The target is a cupin domain from Bacillota.

Target sequence: MVVKLNNMEKQVRSELKGGKGDIHFLNCVSKDTIPNCRLLSYMTIPPEGSIGEHEHVEETECYVIKSGKGVVIDNGKKIDISAGDVVITGNGDVHSVINTENEDLEILAFIVLN

Starting minibinder sequence: RAFLQLVKDMKQMTIDFRARMENALKYDKSLSKREQGMPRRIERVLKYIEKMFQIYQEQAEAEEAQ

Predicted starting complex, target first:
Amino acid sequence: MVVKLNNMEKQVRSELKGGKGDIHFLNCVSKDTIPNCRLLSYMTIPPEGSIGEHEHVEETECYVIKSGKGVVIDNGKKIDISAGDVVITGNGDVHSVINTENEDLEILAFIVLN
Amino acid sequence: RAFLQLVKDMKQMTIDFRARMENALKYDKSLSKREQGMPRRIERVLKYIEKMFQIYQEQAEAEEAQ
Repeated sequence: MVVKLNNMEKQVRSELKGGKGDIHFLNCVSKDTIPNCRLLSYMTIPPEGSIGEHEHVEETECYVIKSGKGVVIDNGKKIDISAGDVVITGNGDVHSVINTENEDLEILAFIVLN
Repeated sequence: RAFLQLVKDMKQMTIDFRARMENALKYDKSLSKREQGMPRRIERVLKYIEKMFQIYQEQAEAEEAQ
């Protein structure tokens, strides 16, 4: 496996999935770099920012919370999250992520293919 | 500098998460072999992620040594 520092792509997505604010991504790998993983990205969600409701089909998304606090809505259930927490959303689950605080919510996210 | 520290932090986060997955697989006797499939796949992916962040860390450290 060969990776280079300049493979990390910075990206800003506004109102992602119908959410609020500008979500900053540092995409840590290109597609196909890691077997069975289509995304590895470091996300920064600003105060009151959110990623709107969305579904993953035949894949599992994992969030590892680096800093901040917020809420994940997972199939209608509210789950409080904070630094050190891990969230795993399975195939077919519908979820959204909300930063409820006045500090950035910083999350390492990756997607495992089923 | 801040980038190197972020890489170190992400690496540690993957190490910690992988340890949590390994403990779940080892000690959660309620899981069937089928139910262990996704946790094992996540653990394997985390192993690759850890190696990637190690490489990034080494590259960033080498650049600072110049």

All structures and outcomes described here are computed predictions rather than experimental measurements.

## Variant 1

Phe17Leu + Phe53Leu leaves predicted affinity about level, so the starting design remains the baseline. Binder Leu17 keeps target Val86 and Phe110 but no longer reaches Cys62, Val64 or Ile88, and binder Leu53 has no steady contact. The lost contacts do not explain this tolerance.

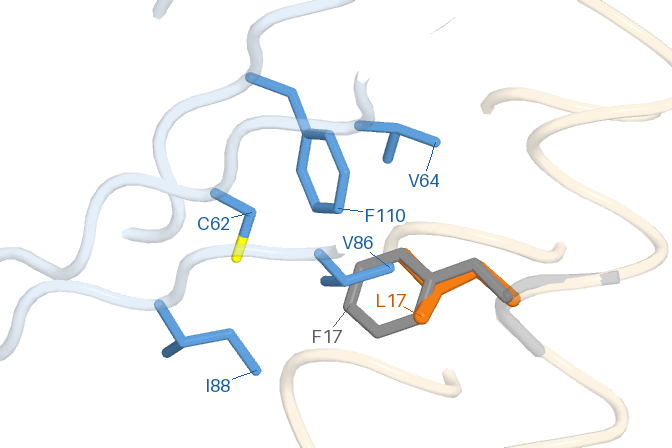
Phe17Leu, with the old side chain gray, the new one orange, and target Cys62, Val64, Val86, Ile88 and Phe110 blue. Each close-up shows one of several predicted models, with close polar atoms joined by dashes; some don't hold up in repeat predictions, and the text doesn't count them.

## Variant 2

With Leu46Lys + Ile49Thr, computed binding goes down sharply. Both original side chains, on the binder's second helix, rest against target Phe110, and Ile49 also meets target Leu40. The variant cannot be placed reliably, plausibly because charged and polar groups suit this hydrophobic surface poorly.

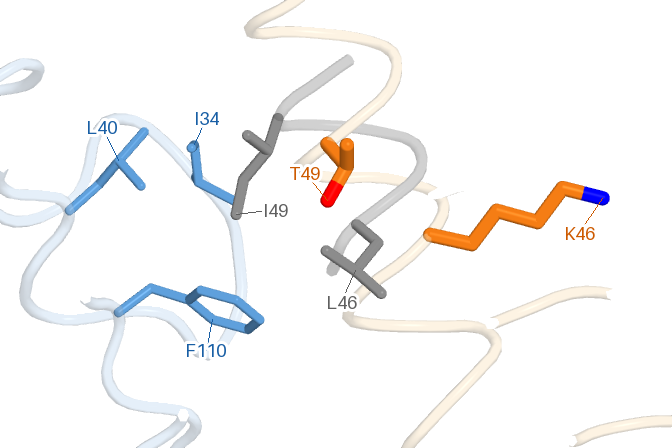
Leu46Lys + Ile49Thr laid onto the baseline pose, with target Ile34, Leu40 and Phe110.

## Variant 3

Phe3Met + Glu43Val is a far better predicted binder and becomes the baseline. Binder Met3 keeps the contacts with target Leu5 and Met8 and adds Leu26, perhaps because a flexible chain fits where a ring cannot. Binder Glu63 gains a hydrogen bond to target Asn6. Position 43 has no steady contact in either form, but may still contribute.

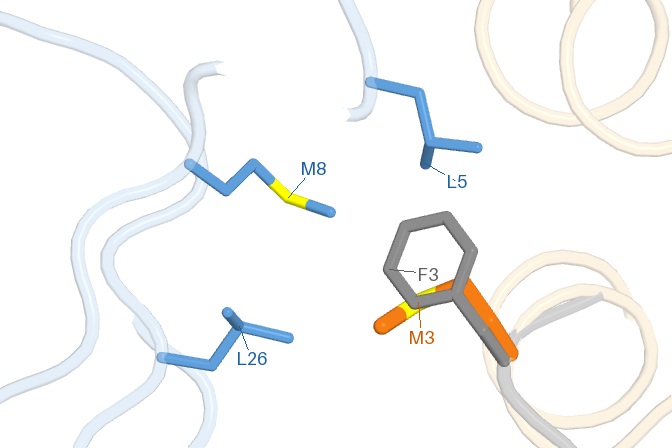
Phe3Met beside target Leu5, Met8 and Leu26.

## Variant 4

For Met13Gln + Arg20Ile + Val45Trp, predicted affinity falls steeply, and no dependable pose emerges. In the baseline, binder Met13 lies on target Val64 and Lys66, Arg20 hydrogen-bonds to the target's Gly84 backbone, and Val45 sits among target Asn36, Cys37, Phe110 and Val112. Tryptophan may crowd that site, although the other substitutions could also be responsible.

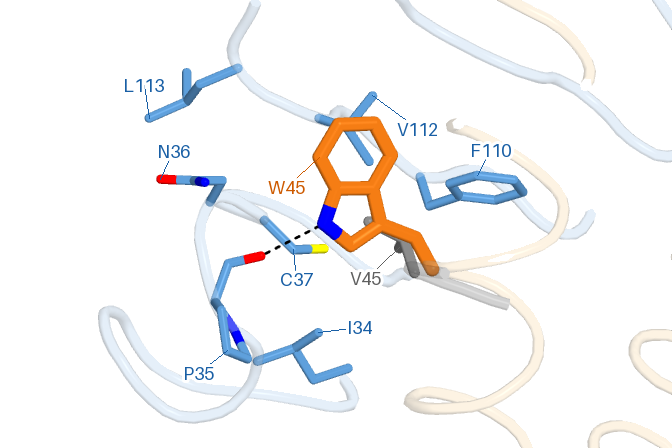
Val45Trp among target Asn36, Cys37, Phe110, Val112 and their neighbours.

## Variant 5

Arg20Val + Leu46Met is expected to reduce affinity. Binder Met46 still touches target Phe110, but valine cannot replace arginine's hydrogen bond to the target's Gly84 backbone. That loss is a likely cause, though it is not tested alone.

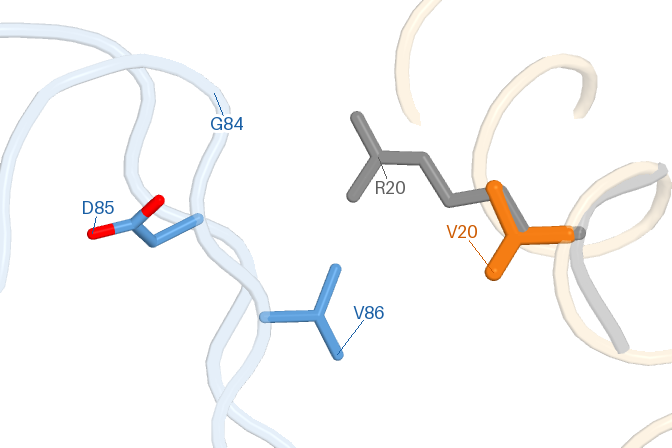
Arg20Val near target Gly84, Asp85 and Val86.

## Variant 6

Met21His + Tyr48Arg is inferior by the score. Binder position 21 only grazes target Ile88 in either form. Binder Arg48 keeps the target's loop residues Ile34 and Pro35 and adds a hydrogen bond to the Pro35 backbone, but loses target Met1. An added hydrogen bond thus does not guarantee a better prediction.

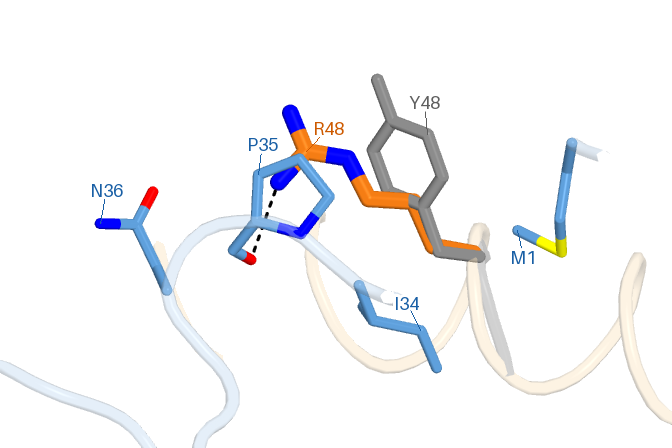
Tyr48Arg with target Met1, Ile34, Pro35 and Asn36.

## Variant 7

Met10Trp + Met13Tyr makes a much poorer predicted binder. Binder Trp10 retains target Cys28, Tyr42 and Leu108 and adds Met8 and Leu26, while binder Tyr13 keeps methionine's partners. Binder Met52 loses target Cys28. These contacts hardly explain so large a drop, though bulky rings may fit awkwardly against the target's strands.

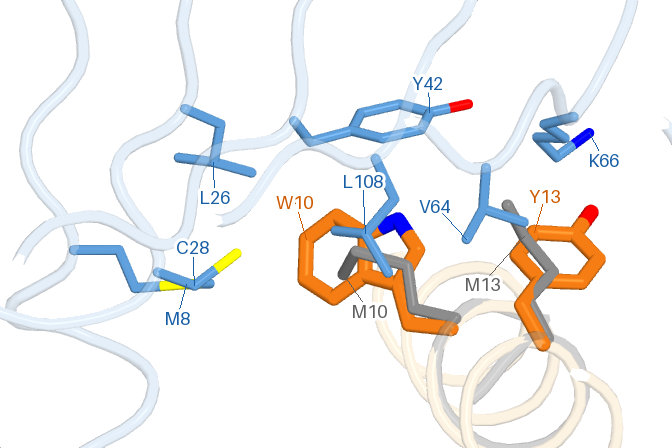
Met10Trp + Met13Tyr with target Met8, Leu26, Cys28, Tyr42, Val64, Lys66 and Leu108.

## Variant 8

With Tyr56Asp + Gln59Ser, predicted affinity falls. Binder Tyr56 covers target Val3, Lys4, Leu5 and Met8 and hydrogen-bonds to the Cys28 backbone, whereas aspartate keeps only Leu5. Binder Ser59 lacks glutamine's hydrogen bonds to the backbone of target Val3 and Leu5. Both replacements seem too short to hold the target's N-terminal segment.

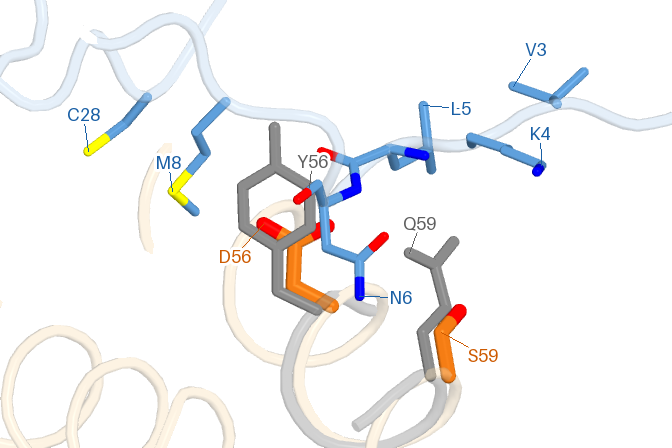
Tyr56Asp + Gln59Ser beside target Val3, Lys4, Leu5, Asn6, Met8 and Cys28.

## Variant 9

For Met13Phe + Met52Val, computed binding goes down. Binder Phe13 meets target Val64 and Lys66, as methionine does. The shorter binder Val52 keeps target Met1 and Val29 and gains Ile34, but gives up Val3, Cys28 and Leu40. Either the rigid ring or the reduced reach could carry the cost.

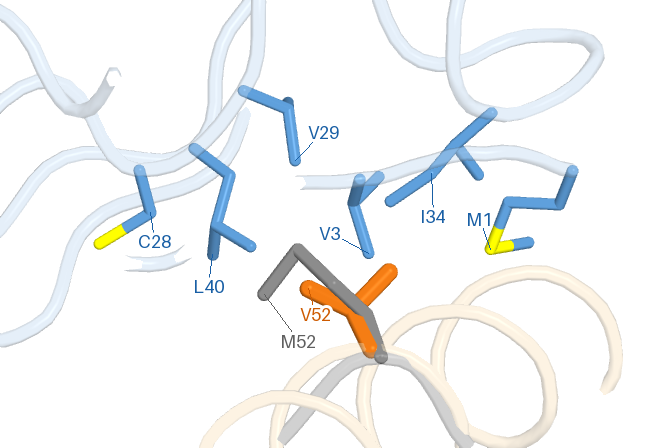
Met52Val with target Met1, Val3, Cys28, Val29, Ile34 and Leu40.

## Variant 10

Phe17Ile + Phe53Tyr is a poorer predicted binder. Binder Ile17 loses target Cys62, Ile88 and Phe110, and binder Tyr53 loses target Leu108. The tolerated leucine of variant 1 keeps Phe110, so that contact may matter, or the tyrosine hydroxyl may be ill-suited to its nonpolar surroundings.

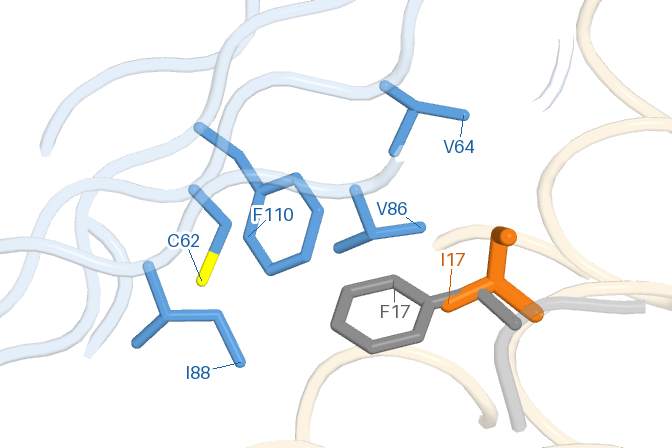
Phe17Ile facing target Cys62, Val64, Val86, Ile88 and Phe110.

## Variant 11

With Leu6Phe + Met21Leu + Met52Val, predicted affinity rises, and all three pass into the baseline. Binder Phe6 keeps target Tyr42 and trades Lys66 for Leu26, a nonpolar partner suited to a ring. Binder Leu21 only brushes target Ile88, and Val52 repeats its contacts from variant 9. That casts suspicion on Met13Phe for the earlier decline, without showing that valine itself helps.

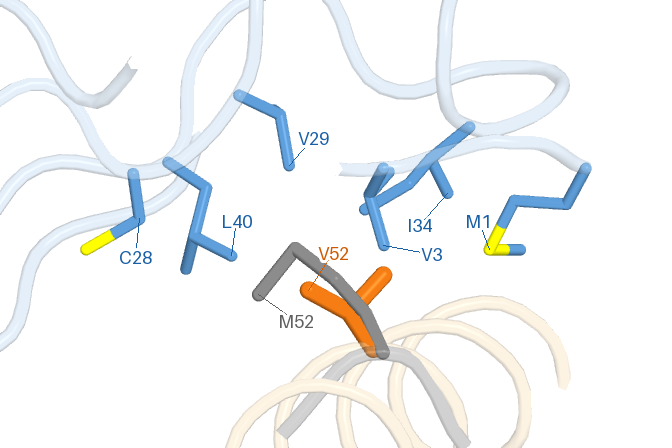
Met52Val among target Met1, Val3, Cys28, Val29, Ile34 and Leu40.

## Variant 12

Arg1Ser + Pro39Tyr is superior by the score and becomes the baseline. Binder position 1 has no steady contact before or after, and Tyr39 merely skims target Ile88, so contacts do not explain the gain. Replacing proline may steady the second helix by restoring a backbone hydrogen-bond donor.

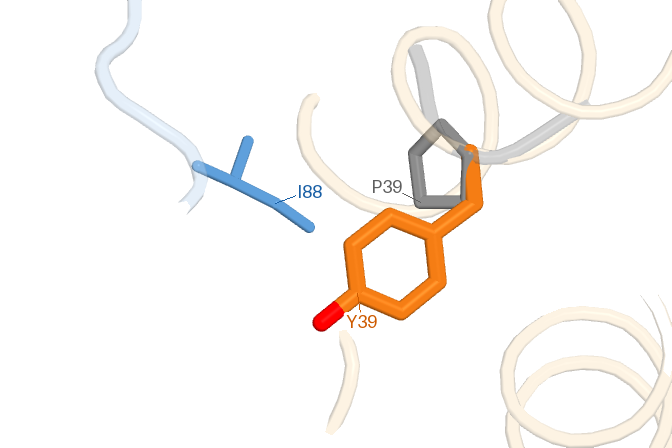
Pro39Tyr near target Ile88.

## Variant 13

Phe6Leu + Tyr48Gly leaves computed binding essentially unchanged, and the baseline stands. Binder Leu6 returns from target Leu26 to Lys66. Binder Gly48 loses target Met1 and Pro35 and scarcely reaches Ile34, which binder Ile49 now contacts. That may compensate for the missing ring.

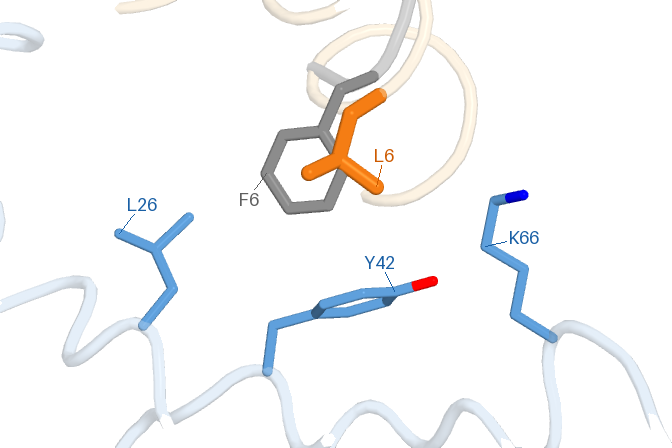
Phe6Leu with target Leu26, Tyr42 and Lys66.

## Variant 14

After Arg18Ile + Glu63Met + Glu64Asp, predicted affinity holds about steady, and none is kept. Binder positions 18 and 64 make no lasting target contact in either form. Binder Met63 cannot form glutamate's hydrogen bond to target Asn6, which suggests that this peripheral bond contributes little.

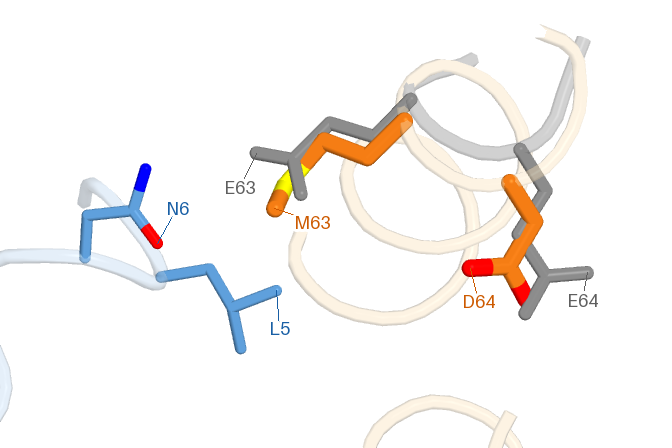
Glu63Met + Glu64Asp with target Leu5 and Asn6.

## Variant 15

Thr14Ala + Met38Arg + Ala60Leu is comparable by the score and is not carried forward. Binder Arg38 keeps target Ile88 and hydrogen-bonds to Thr60 and the Thr89 backbone, while binder Ala14 gives up a faint touch on target Leu108. Binder Leu60 settles against target Leu5 as binder Met3 leaves it, so gains and losses may cancel.

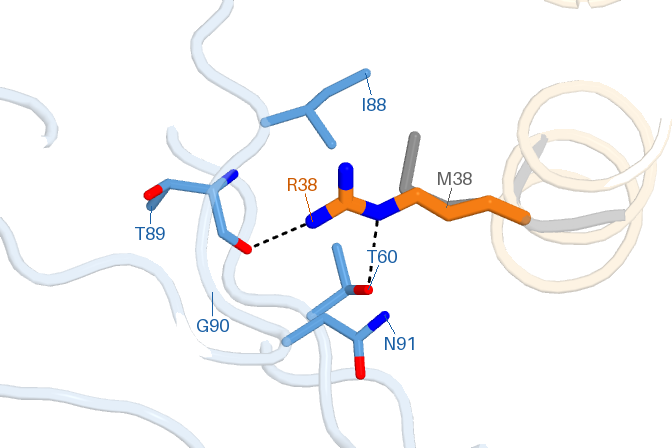
Met38Arg beside target Thr60, Ile88, Thr89, Gly90 and Asn91.

## Variant 16

Ile49Leu + Val52Leu + Tyr56Met is expected to reduce affinity. Binder Leu49 adds target Ile34, which binder Leu52 exchanges for target Val3. Binder Met56 loses target Lys4 and the hydrogen bond to the Cys28 backbone, and binder Gln59 lets go of target Leu5. Removing the tyrosine is the likeliest cause, echoing variant 8.

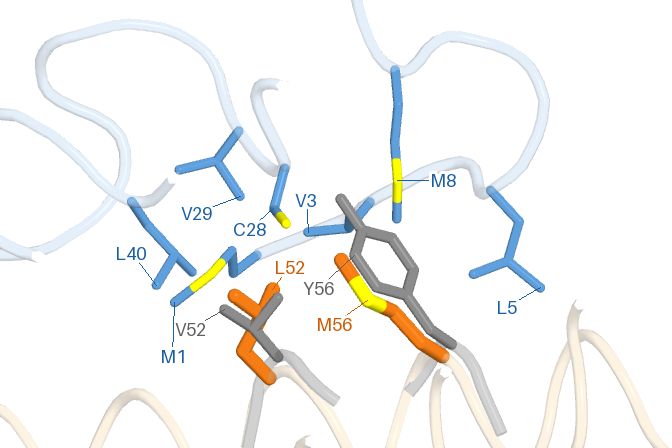
Val52Leu + Tyr56Met with target Met1, Val3, Leu5, Met8, Cys28, Val29 and Leu40.

## Variant 17

Asp9Glu + Ile49Leu is about an equal predicted binder, so the baseline stays. Binder Glu9 preserves the salt bridge to target Lys66, and binder Leu49 keeps target Leu40 and Phe110 while adding Ile34. Both conserve the original chemistry, suggesting that Leu49 is not the main problem in variant 16.

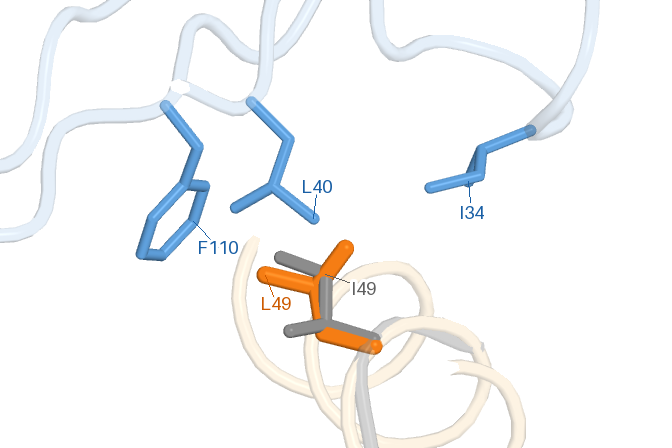
Ile49Leu against target Ile34, Leu40 and Phe110.

## The resulting design

The best design is variant 12, a far better predicted binder than the start, with a confidently modelled interface. It carries Arg1Ser + Phe3Met + Leu6Phe + Met21Leu + Pro39Tyr + Glu43Val + Met52Val.

Final sequence: SAMLQFVKDMKQMTIDFRARLENALKYDKSLSKREQGMYRRIVRVLKYIEKVFQIYQEQAEAEEAQ

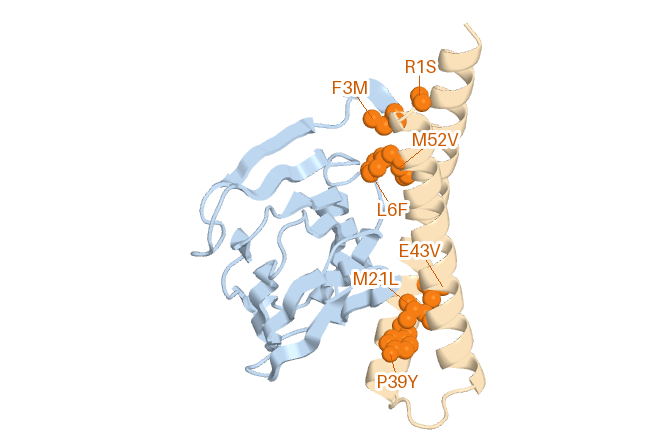
The final complex, with the target pale blue, the binder pale orange and side chains that differ from the start as orange spheres.

## What this target wants

The predictions favor two helices presenting a hydrophobic face to the target's strands. Binder Phe17, Ile42, Val45, Leu46 and Ile49 surround target Phe110, while binder Met10, Met13 and Phe53 cover the adjoining surface. Leucine is tolerated at binder positions 17, 49 and 53. The preferred combinations also include Met3, Phe6, Val52 and tyrosine in place of Pro39, though none is tested alone.

Around this core, the predictions favor binder side chains able to hydrogen-bond to the target's backbone, namely Arg20, Tyr56 and Gln59. Either aspartate or glutamate at binder position 9 pairs with target Lys66.

They disfavor combinations that put charged or polar residues at binder positions 46 and 49, aromatic rings at 10, 13 or 45, or isoleucine at 17 together with tyrosine at 53. Histidine at 21 paired with arginine at 48 also fares poorly, as do variants that remove the backbone hydrogen bonds made from positions 20, 56 and 59.